# Designing a nanobody against a DUF5659 domain-containing protein

The target was a DUF5659 domain-containing protein from the Parcubacteria group: MDKNKYFRTANFYAACYLFSRGLELVGINKDNPQKCEFVFIDIPEREILLAAFNFGKENSPEMMVDFRKAVLAIRTLKDKLYQP

The starting nanobody, numbered sequentially rather than by an antibody scheme, was: QVQLVETGGGLVQAGGSLRLSCVASGGTSGIYQVGWFRQAPGKERDFVAGIALRSGKLYYQDSVKGRFTISRDNAKNTVYLQMNSLKPEDTAVYYCKANYYETDGVLVEREVWGRGTLVTVSS

Here is the predicted structure of the unmutated complex.
């Protein structure tokens, strides 16, 4: 039984940010290949995180992530996006 | 679906004021965040001010804090940017952006930009 609430976004860099901040990516909805949707297990902090991403200033503390996590996010999401 | 139109731009002397309006239409009930951004010639589009509509929390870029005020009028589906003490470096095309859920209660988010309004501040 799936008890989780899900959140979907087609914005690749928003998805990378959320992944880097620790949200669990459960898959990619590829029903529309022109607008693939990254599917996360939702958390209450998700809107606050998206405000930081959408409104964050360059070098703001809210946008700071470990560079290794950012690289992992980009690689992981690209690999999943381009899998058949 | 959601459409945004900015108005209120124009030419103003340094030290002057302008009020920008971002009017939303279409399925507006799902809008949860609205922001103002600006792009000066040859520059990247930069954040100016934002509002998280469900919490009411306001966000400002440091360079505009104390001079600009973001607000909303729910009855008019409009978000305002009051710009006071304008400086020549505030010259830019100002865009509004909305983040919204496609339908109420569905957690599939989208974003939309307006086409922009030009603000010119002369010295």
């Amino acid at each position: 039984m799936d008890k989780n609430k899900y959140f979907r976004t087609a914005n690749f860099y928003a998805a990378c940010y959320l992944f880097s901040r620790g949200l669990e990516l459960v898959g990619i909805n590829k029903d529309n290949p022109q607008k693939c949707e990254f599917v996360f297990i939702d958390i209450p902090e998700r809107e606050i995180l998206l405000a930081a991403f959408n409104f964050g200033k360059e070098n703001s503390p809210e946008m700071m992530v470990d560079f290794r996590k950012a690289v992992l996010a980009i690689r992981t999401l690209k690999d999943k996006l381009y899998q058949p | 679906q959601v459409q945004l139109v900015e108005t209120g731009g124009g030419l103003v002397q340094a030290g002057g004021s302008l009020r920008l309006s971002c009017v939303a239409s279409g399925g507006t009930s799902g809008i949860y965040q609205v922001g103002w951004f600006r792009q000066a010639p040859g520059k990247e589009r930069d954040f100016v001010a934002g509002i998280a509509l469900r919490s009411g929390k306001l966000y400002y870029q440091d360079s505009v804090k104390g001079r600009f005020t973001i607000s909303r009028d729910n009855a008019k589906n409009t978000v305002y940017l009051q710009m006071n003490s304008l400086k020549p470096e505030d010259t830019a095309v100002y865009y509004c952006k909305a983040n919204y859920y496609e339908t109420d209660g569905v957690l599939v988010e989208r974003e939309v930009w307006g086409r922009g309004t030009l603000v010119t501040v002369s010295s």

Every structure and binding outcome here was computed, not measured.

Candidate 1. With V34→W and V108→Q, the binder was predicted to grip the target far worse than the starting design. Binder V34 in CDR1 had grazed target F55, and V108 in CDR3 had rested against target R8. No reliable complex emerged, so crowding by the bulky tryptophan was only a possibility. Neither replacement was kept.

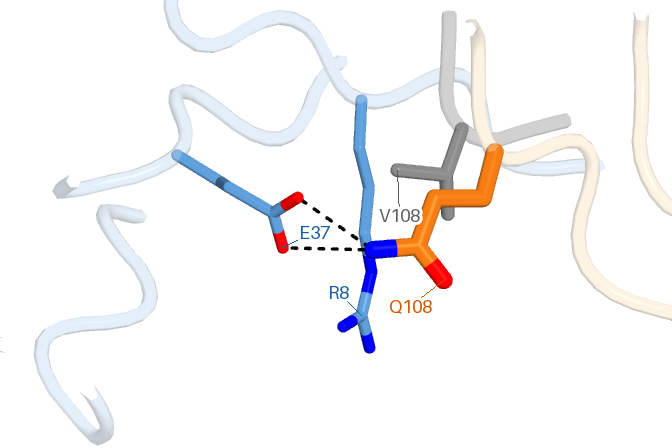
V108→Q beside target R8 and E37, with the old side chain gray, the new one orange and target residues blue. Here and below, any dashes link polar atoms that lie close in one sampled model; only those that persist from model to model count as bonds in the text.

Candidate 2. According to the prediction, V108→Q with E111→H made the binder worse at holding the target, and the starting design stood. Binder E111 had lightly touched target N11. The binding mode was again uncertain, which cast suspicion on the shared glutamine, although it was never tested alone.

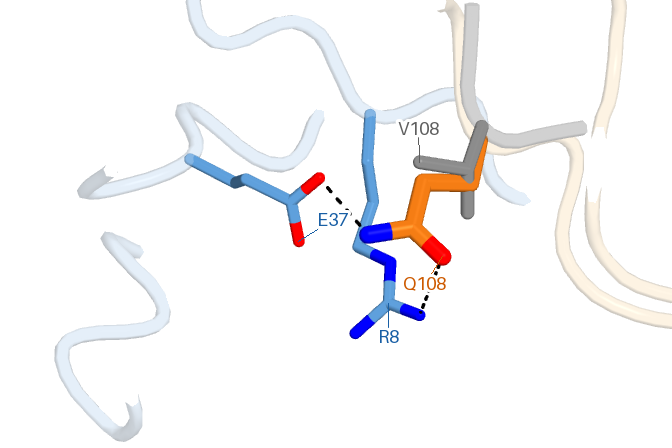
V108→Q with target R8 and E37.

Candidate 3. With V108→T and E109→D in place, modelled binding was stronger than for the starting design, and this became the best design so far. Threonine, branched like valine, still lay against target R8. The shorter aspartate kept the contact with target F7 and the backbone hydrogen bond to R8, but gave up packing and a hydrogen bond with T9. These contacts did not explain the gain.

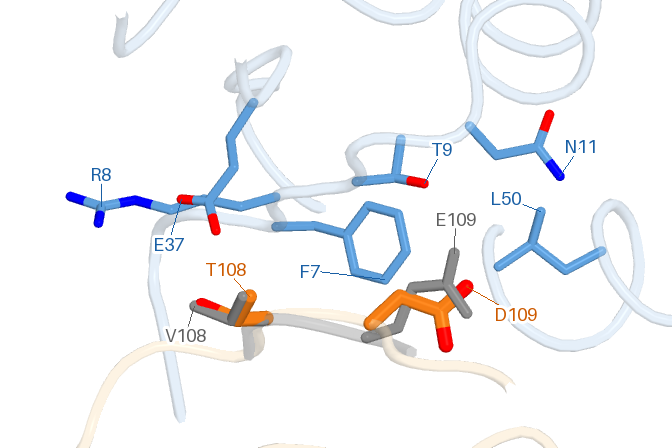
E109→D and V108→T among target F7, R8, T9 and E37.

Candidate 4. In silico, Y59→M with Y101→D lowered affinity sharply, and both were dropped. Binder Y59 had covered target A51 and F55, while Y101 had leaned on target F7 and R46 and hydrogen-bonded to R46 and E47. The candidate could not be placed confidently. Lost aromatic surface, or a new negative charge near E47, may have been responsible.

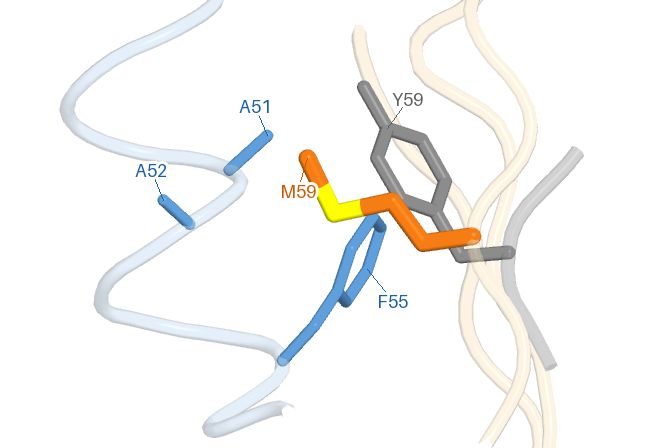
Y59→M near target A51, A52 and F55.

Candidate 5. With R54→L and L107→M, the binder's predicted grip was worse, and the pair was set aside. Binder L54 touched target E47 and made a backbone hydrogen bond to it, but could not replace arginine's salt bridge. Binder M107 added a backbone bond to target Y6 while losing leucine's packing against F7. Elsewhere, binder Y32 reached target L50, and Y101 lost its hydrogen bond to target E47. The losses apparently outweighed the gains.

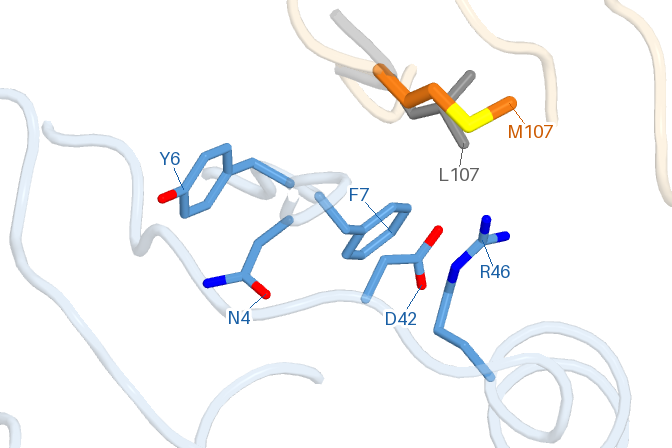
L107→M near target Y6, F7 and R46.

Candidate 6. According to the prediction, G30→S with N99→F made the binder better at holding the target, and both were carried forward. Binder position 30 had no consistent contact before or after. Where N99 had only brushed target N54, phenylalanine settled against both N54 and F55, and binder E111 gained a hydrogen bond to target N11. The ring's broader surface was a plausible cause, though its effect was not isolated.

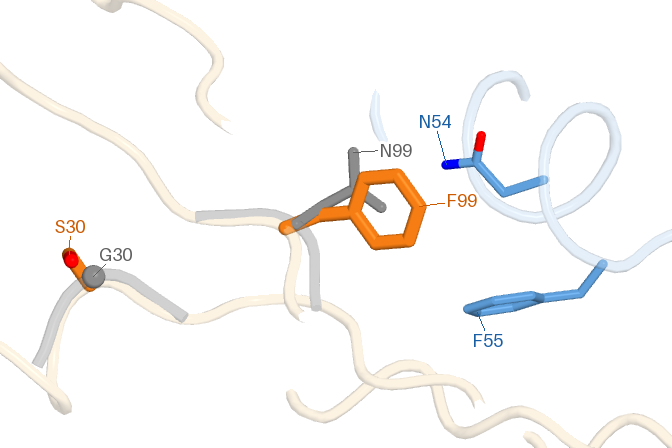
N99→F and G30→S, with target N54 and F55.

Candidate 7. With F99→L and D104→E in place, computed binding was weaker than for the best design so far, which stayed unchanged. Leucine left target F55 and scarcely reached N54, while binder position 104 made no lasting contact either way. Binder Y101 also lost packing against target E47, V106 its contact with target Y6, and T108 a hydrogen bond to target R8. Hydrophobicity alone seemed insufficient at position 99.

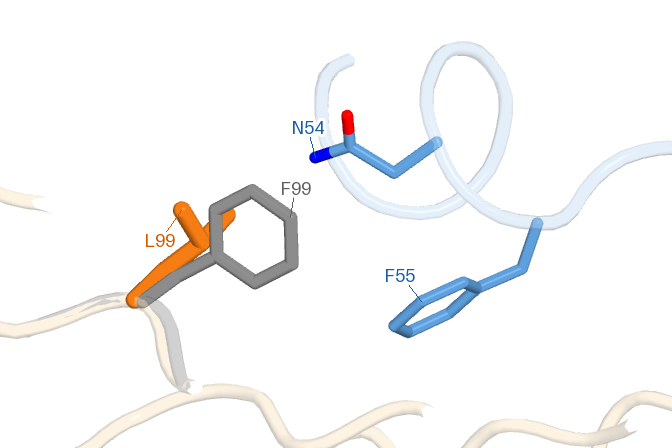
F99→L beside target N54 and F55.

Candidate 8. In silico, D104→R with T108→V left affinity about the same, and neither was adopted. Even with its charge reversed, binder position 104 found no stable partner. Valine traded threonine's hydrogen bond to target R8 for packing against it, suggesting that either small branched side chain could serve.

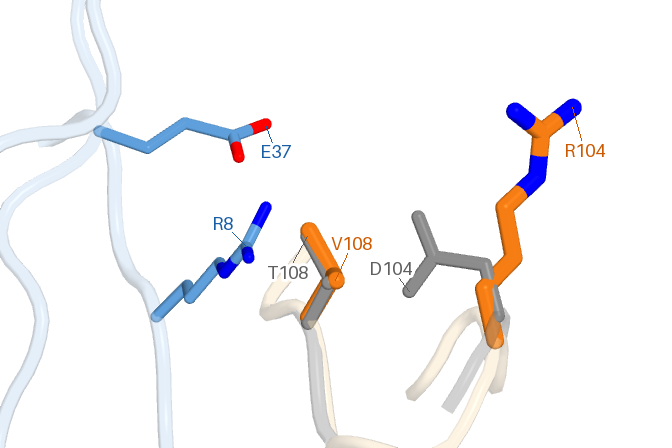
T108→V and D104→R, with target R8 and E37.

Candidate 9. With G50→A and T108→D, the modelled binder gripped the target far worse and was discarded. Binder A50 and F37 both gained contact with target F55, but binder Q33 lost its hydrogen bond to target N54. Binder D108 formed a salt bridge with target R8 while sitting close to the negatively charged target E37. Repulsion there, or a shift forced by alanine's methyl group, may have cost more than the new contacts returned.

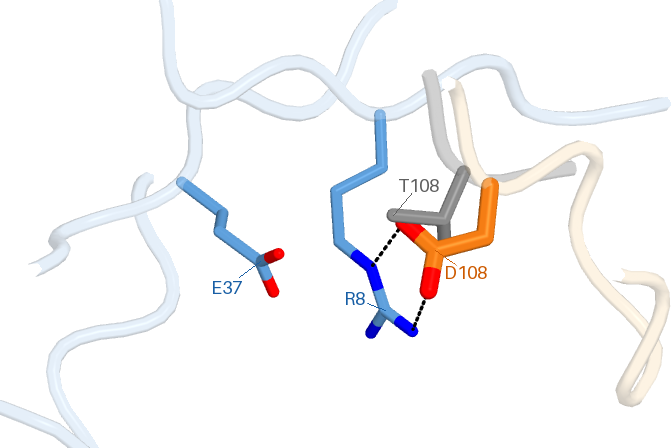
T108→D with target R8 and E37.

Candidate 10. According to the prediction, G35→Y with F99→W made the binder much worse at holding the target, so neither was retained. Binder G35 had just reached target F55, and F99 had lain against target N54 and F55. Enlarging both may have overfilled the space around F55, but there was no trustworthy structure to confirm it.

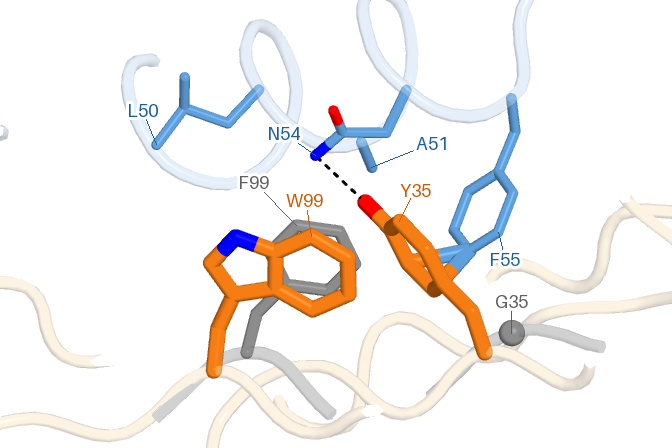
F99→W and G35→Y around target L50, A51, N54 and F55.

Candidate 11. With Y101→N and D104→T in place, predicted binding was about the same as for the best design so far, which was retained. Asparagine lost the ring's packing but preserved hydrogen bonds to target R46 and E47, and binder position 104 remained unengaged. Other contacts shifted: binder Y59 left target A51 and L107 lost its backbone bond to target Y6, while binder F37 met target F55 and binder K57 formed a salt bridge with target E62. The preserved bonds and new contacts may have offset the losses.

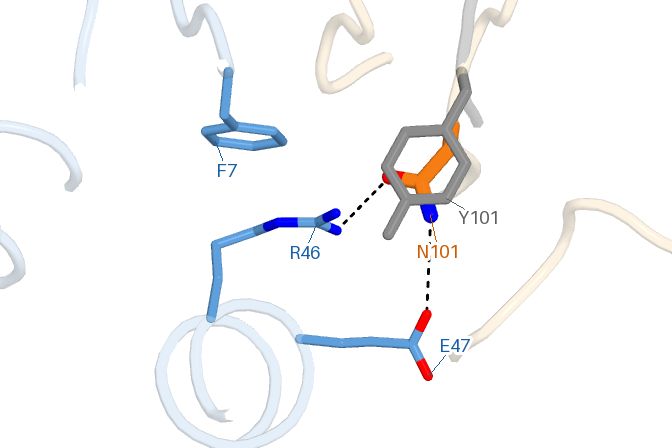
Y101→N beside target F7, R46 and E47.

Candidate 12. In silico, V34→M with G50→L greatly lowered affinity, and both were rejected. Each original binder residue had skimmed target F55, and no dependable arrangement was found after the change. As in candidates 1, 9 and 10, added bulk at the edge of F55 accompanied a large loss, hinting at limited room.

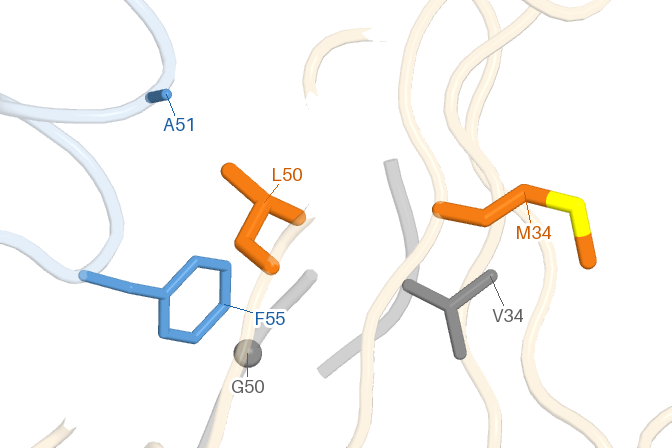
G50→L and V34→M near target A51 and F55.

Candidate 13. With Q33→L and S55→A, the binder was predicted to grip the target better, and it became the best design so far. Leucine surrendered glutamine's hydrogen bonds to target N54 and the E47 backbone, but added target L50 to its contacts with A51 and F55. Binder A55 lightly met target I48, and binder Y32, F37 and K57 gained packing against target L50, F55 and I48, respectively. Nonpolar side chains probably suited this hydrophobic helical surface, though neither replacement could be credited alone.

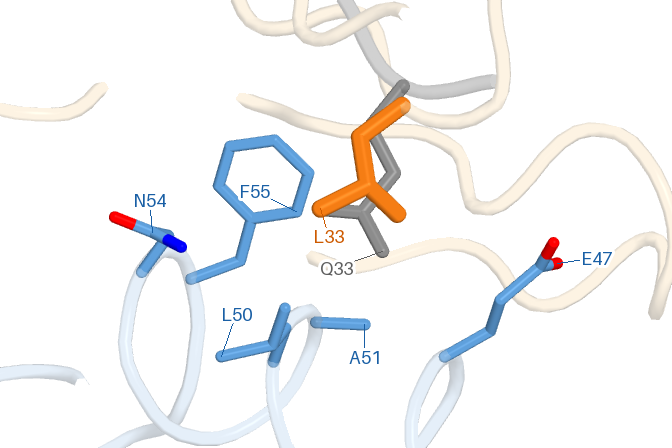
Q33→L among target E47, L50, A51, N54 and F55.

Candidate 14. According to the prediction, Y32→L with L33→V made the binder far worse at holding the target, and the pair was dropped. Binder V33 kept leucine's partners, but L32 only grazed target R46, E47 and L50, whereas tyrosine had pressed against the latter two. Binder Y101 lost its packing with target F7 and R46 and its hydrogen bond to R46. Despite new packing by binder A55 and F99, the smaller pair seemed to unsettle the neighbouring CDR3 contacts.

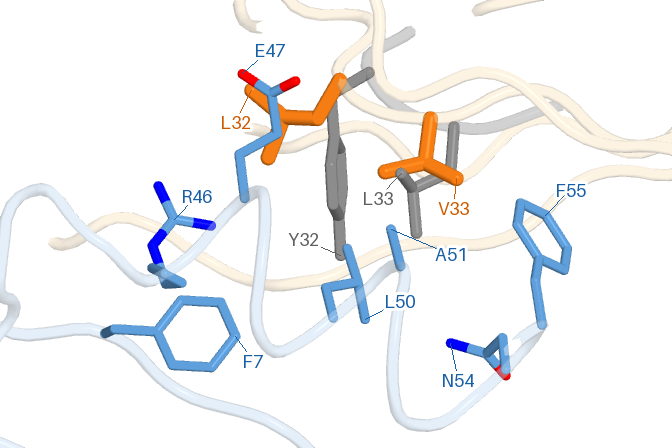
L33→V and Y32→L with target R46, E47, L50, A51 and F55.

Candidate 15. With G35→Y and Y101→F in place, expected binding was far weaker than for the best design so far, and neither was kept. Phenylalanine lacked the hydroxyl available to binder Y101 for bonding to target R46 and E47. However, G35→Y had also appeared in candidate 10, and both candidates lacked a reliable binding mode, so crowding at target F55 might have been enough.

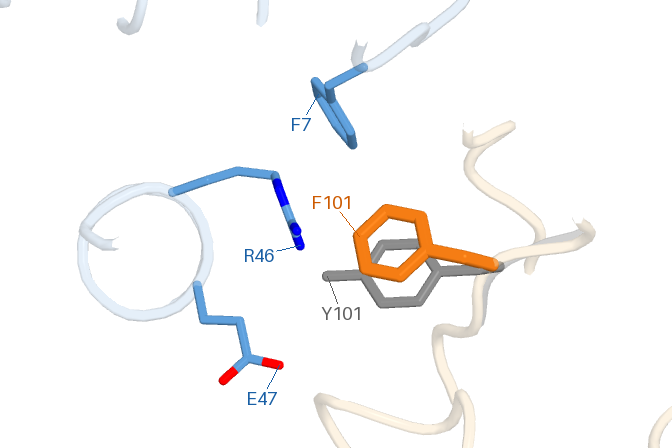
Y101→F beside target F7, R46 and E47.

Candidate 16. In silico, Y32→R with L33→Y lowered affinity steeply, and both were discarded. Binder R32 gained a salt bridge with target E47 but left L50, while Y33 extended its packing to target N54. Binder D109 gained a hydrogen bond to target T9, and Y101 lost packing against target E47. The contacts did not readily explain so large a loss.

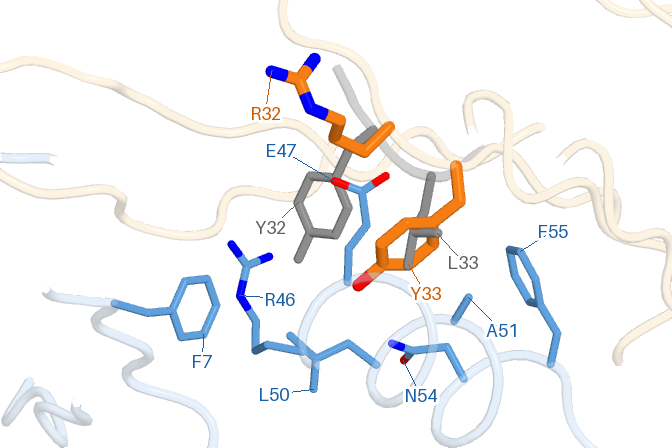
L33→Y and Y32→R with target E47, L50, A51, N54 and F55.

The best design overall was candidate 13, which carried G30→S, Q33→L, S55→A, N99→F, V108→T and E109→D and was predicted to bind far better than the starting design: QVQLVETGGGLVQAGGSLRLSCVASGGTSSIYLVGWFRQAPGKERDFVAGIALRAGKLYYQDSVKGRFTISRDNAKNTVYLQMNSLKPEDTAVYYCKAFYYETDGVLTDREVWGRGTLVTVSS

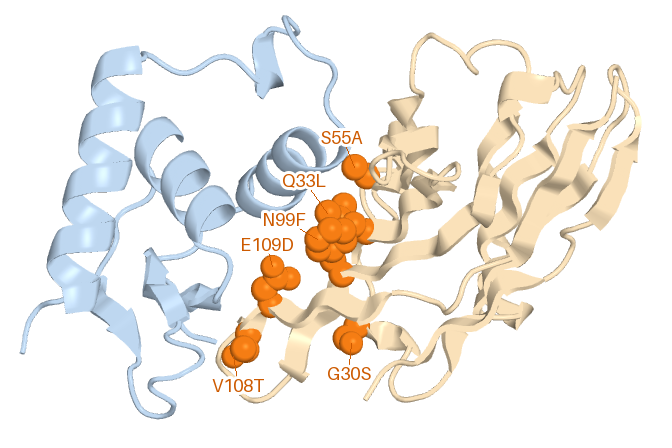
The whole final complex, with the target pale blue, the binder pale orange and side chains that differ from the start as orange spheres.

The predictions favored a hydrophobic cover over target L50, A51 and F55. In the confidently modelled final complex, binder L33 and F99 supplied it together with the aromatic Y32, F37, F47 and Y59. Polar contacts bordered this patch: binder position 101, as tyrosine or asparagine, hydrogen-bonded to target R46 and E47, and binder R54, K57, D62 and R110 formed salt bridges with target E47, E62, K57 and E37, respectively. Along the target strand from Y6 to T9, binder L107 and D109 provided backbone hydrogen bonds and packing against F7, with threonine or valine favored between them.

The predictions disfavored designs that enlarged binder V34, G35 or G50, replaced Y32 and L33, put leucine or tryptophan at 99, put aspartate at 101, or put glutamine or aspartate at 108. Because replacements came in pairs, these single-position preferences remained inferences.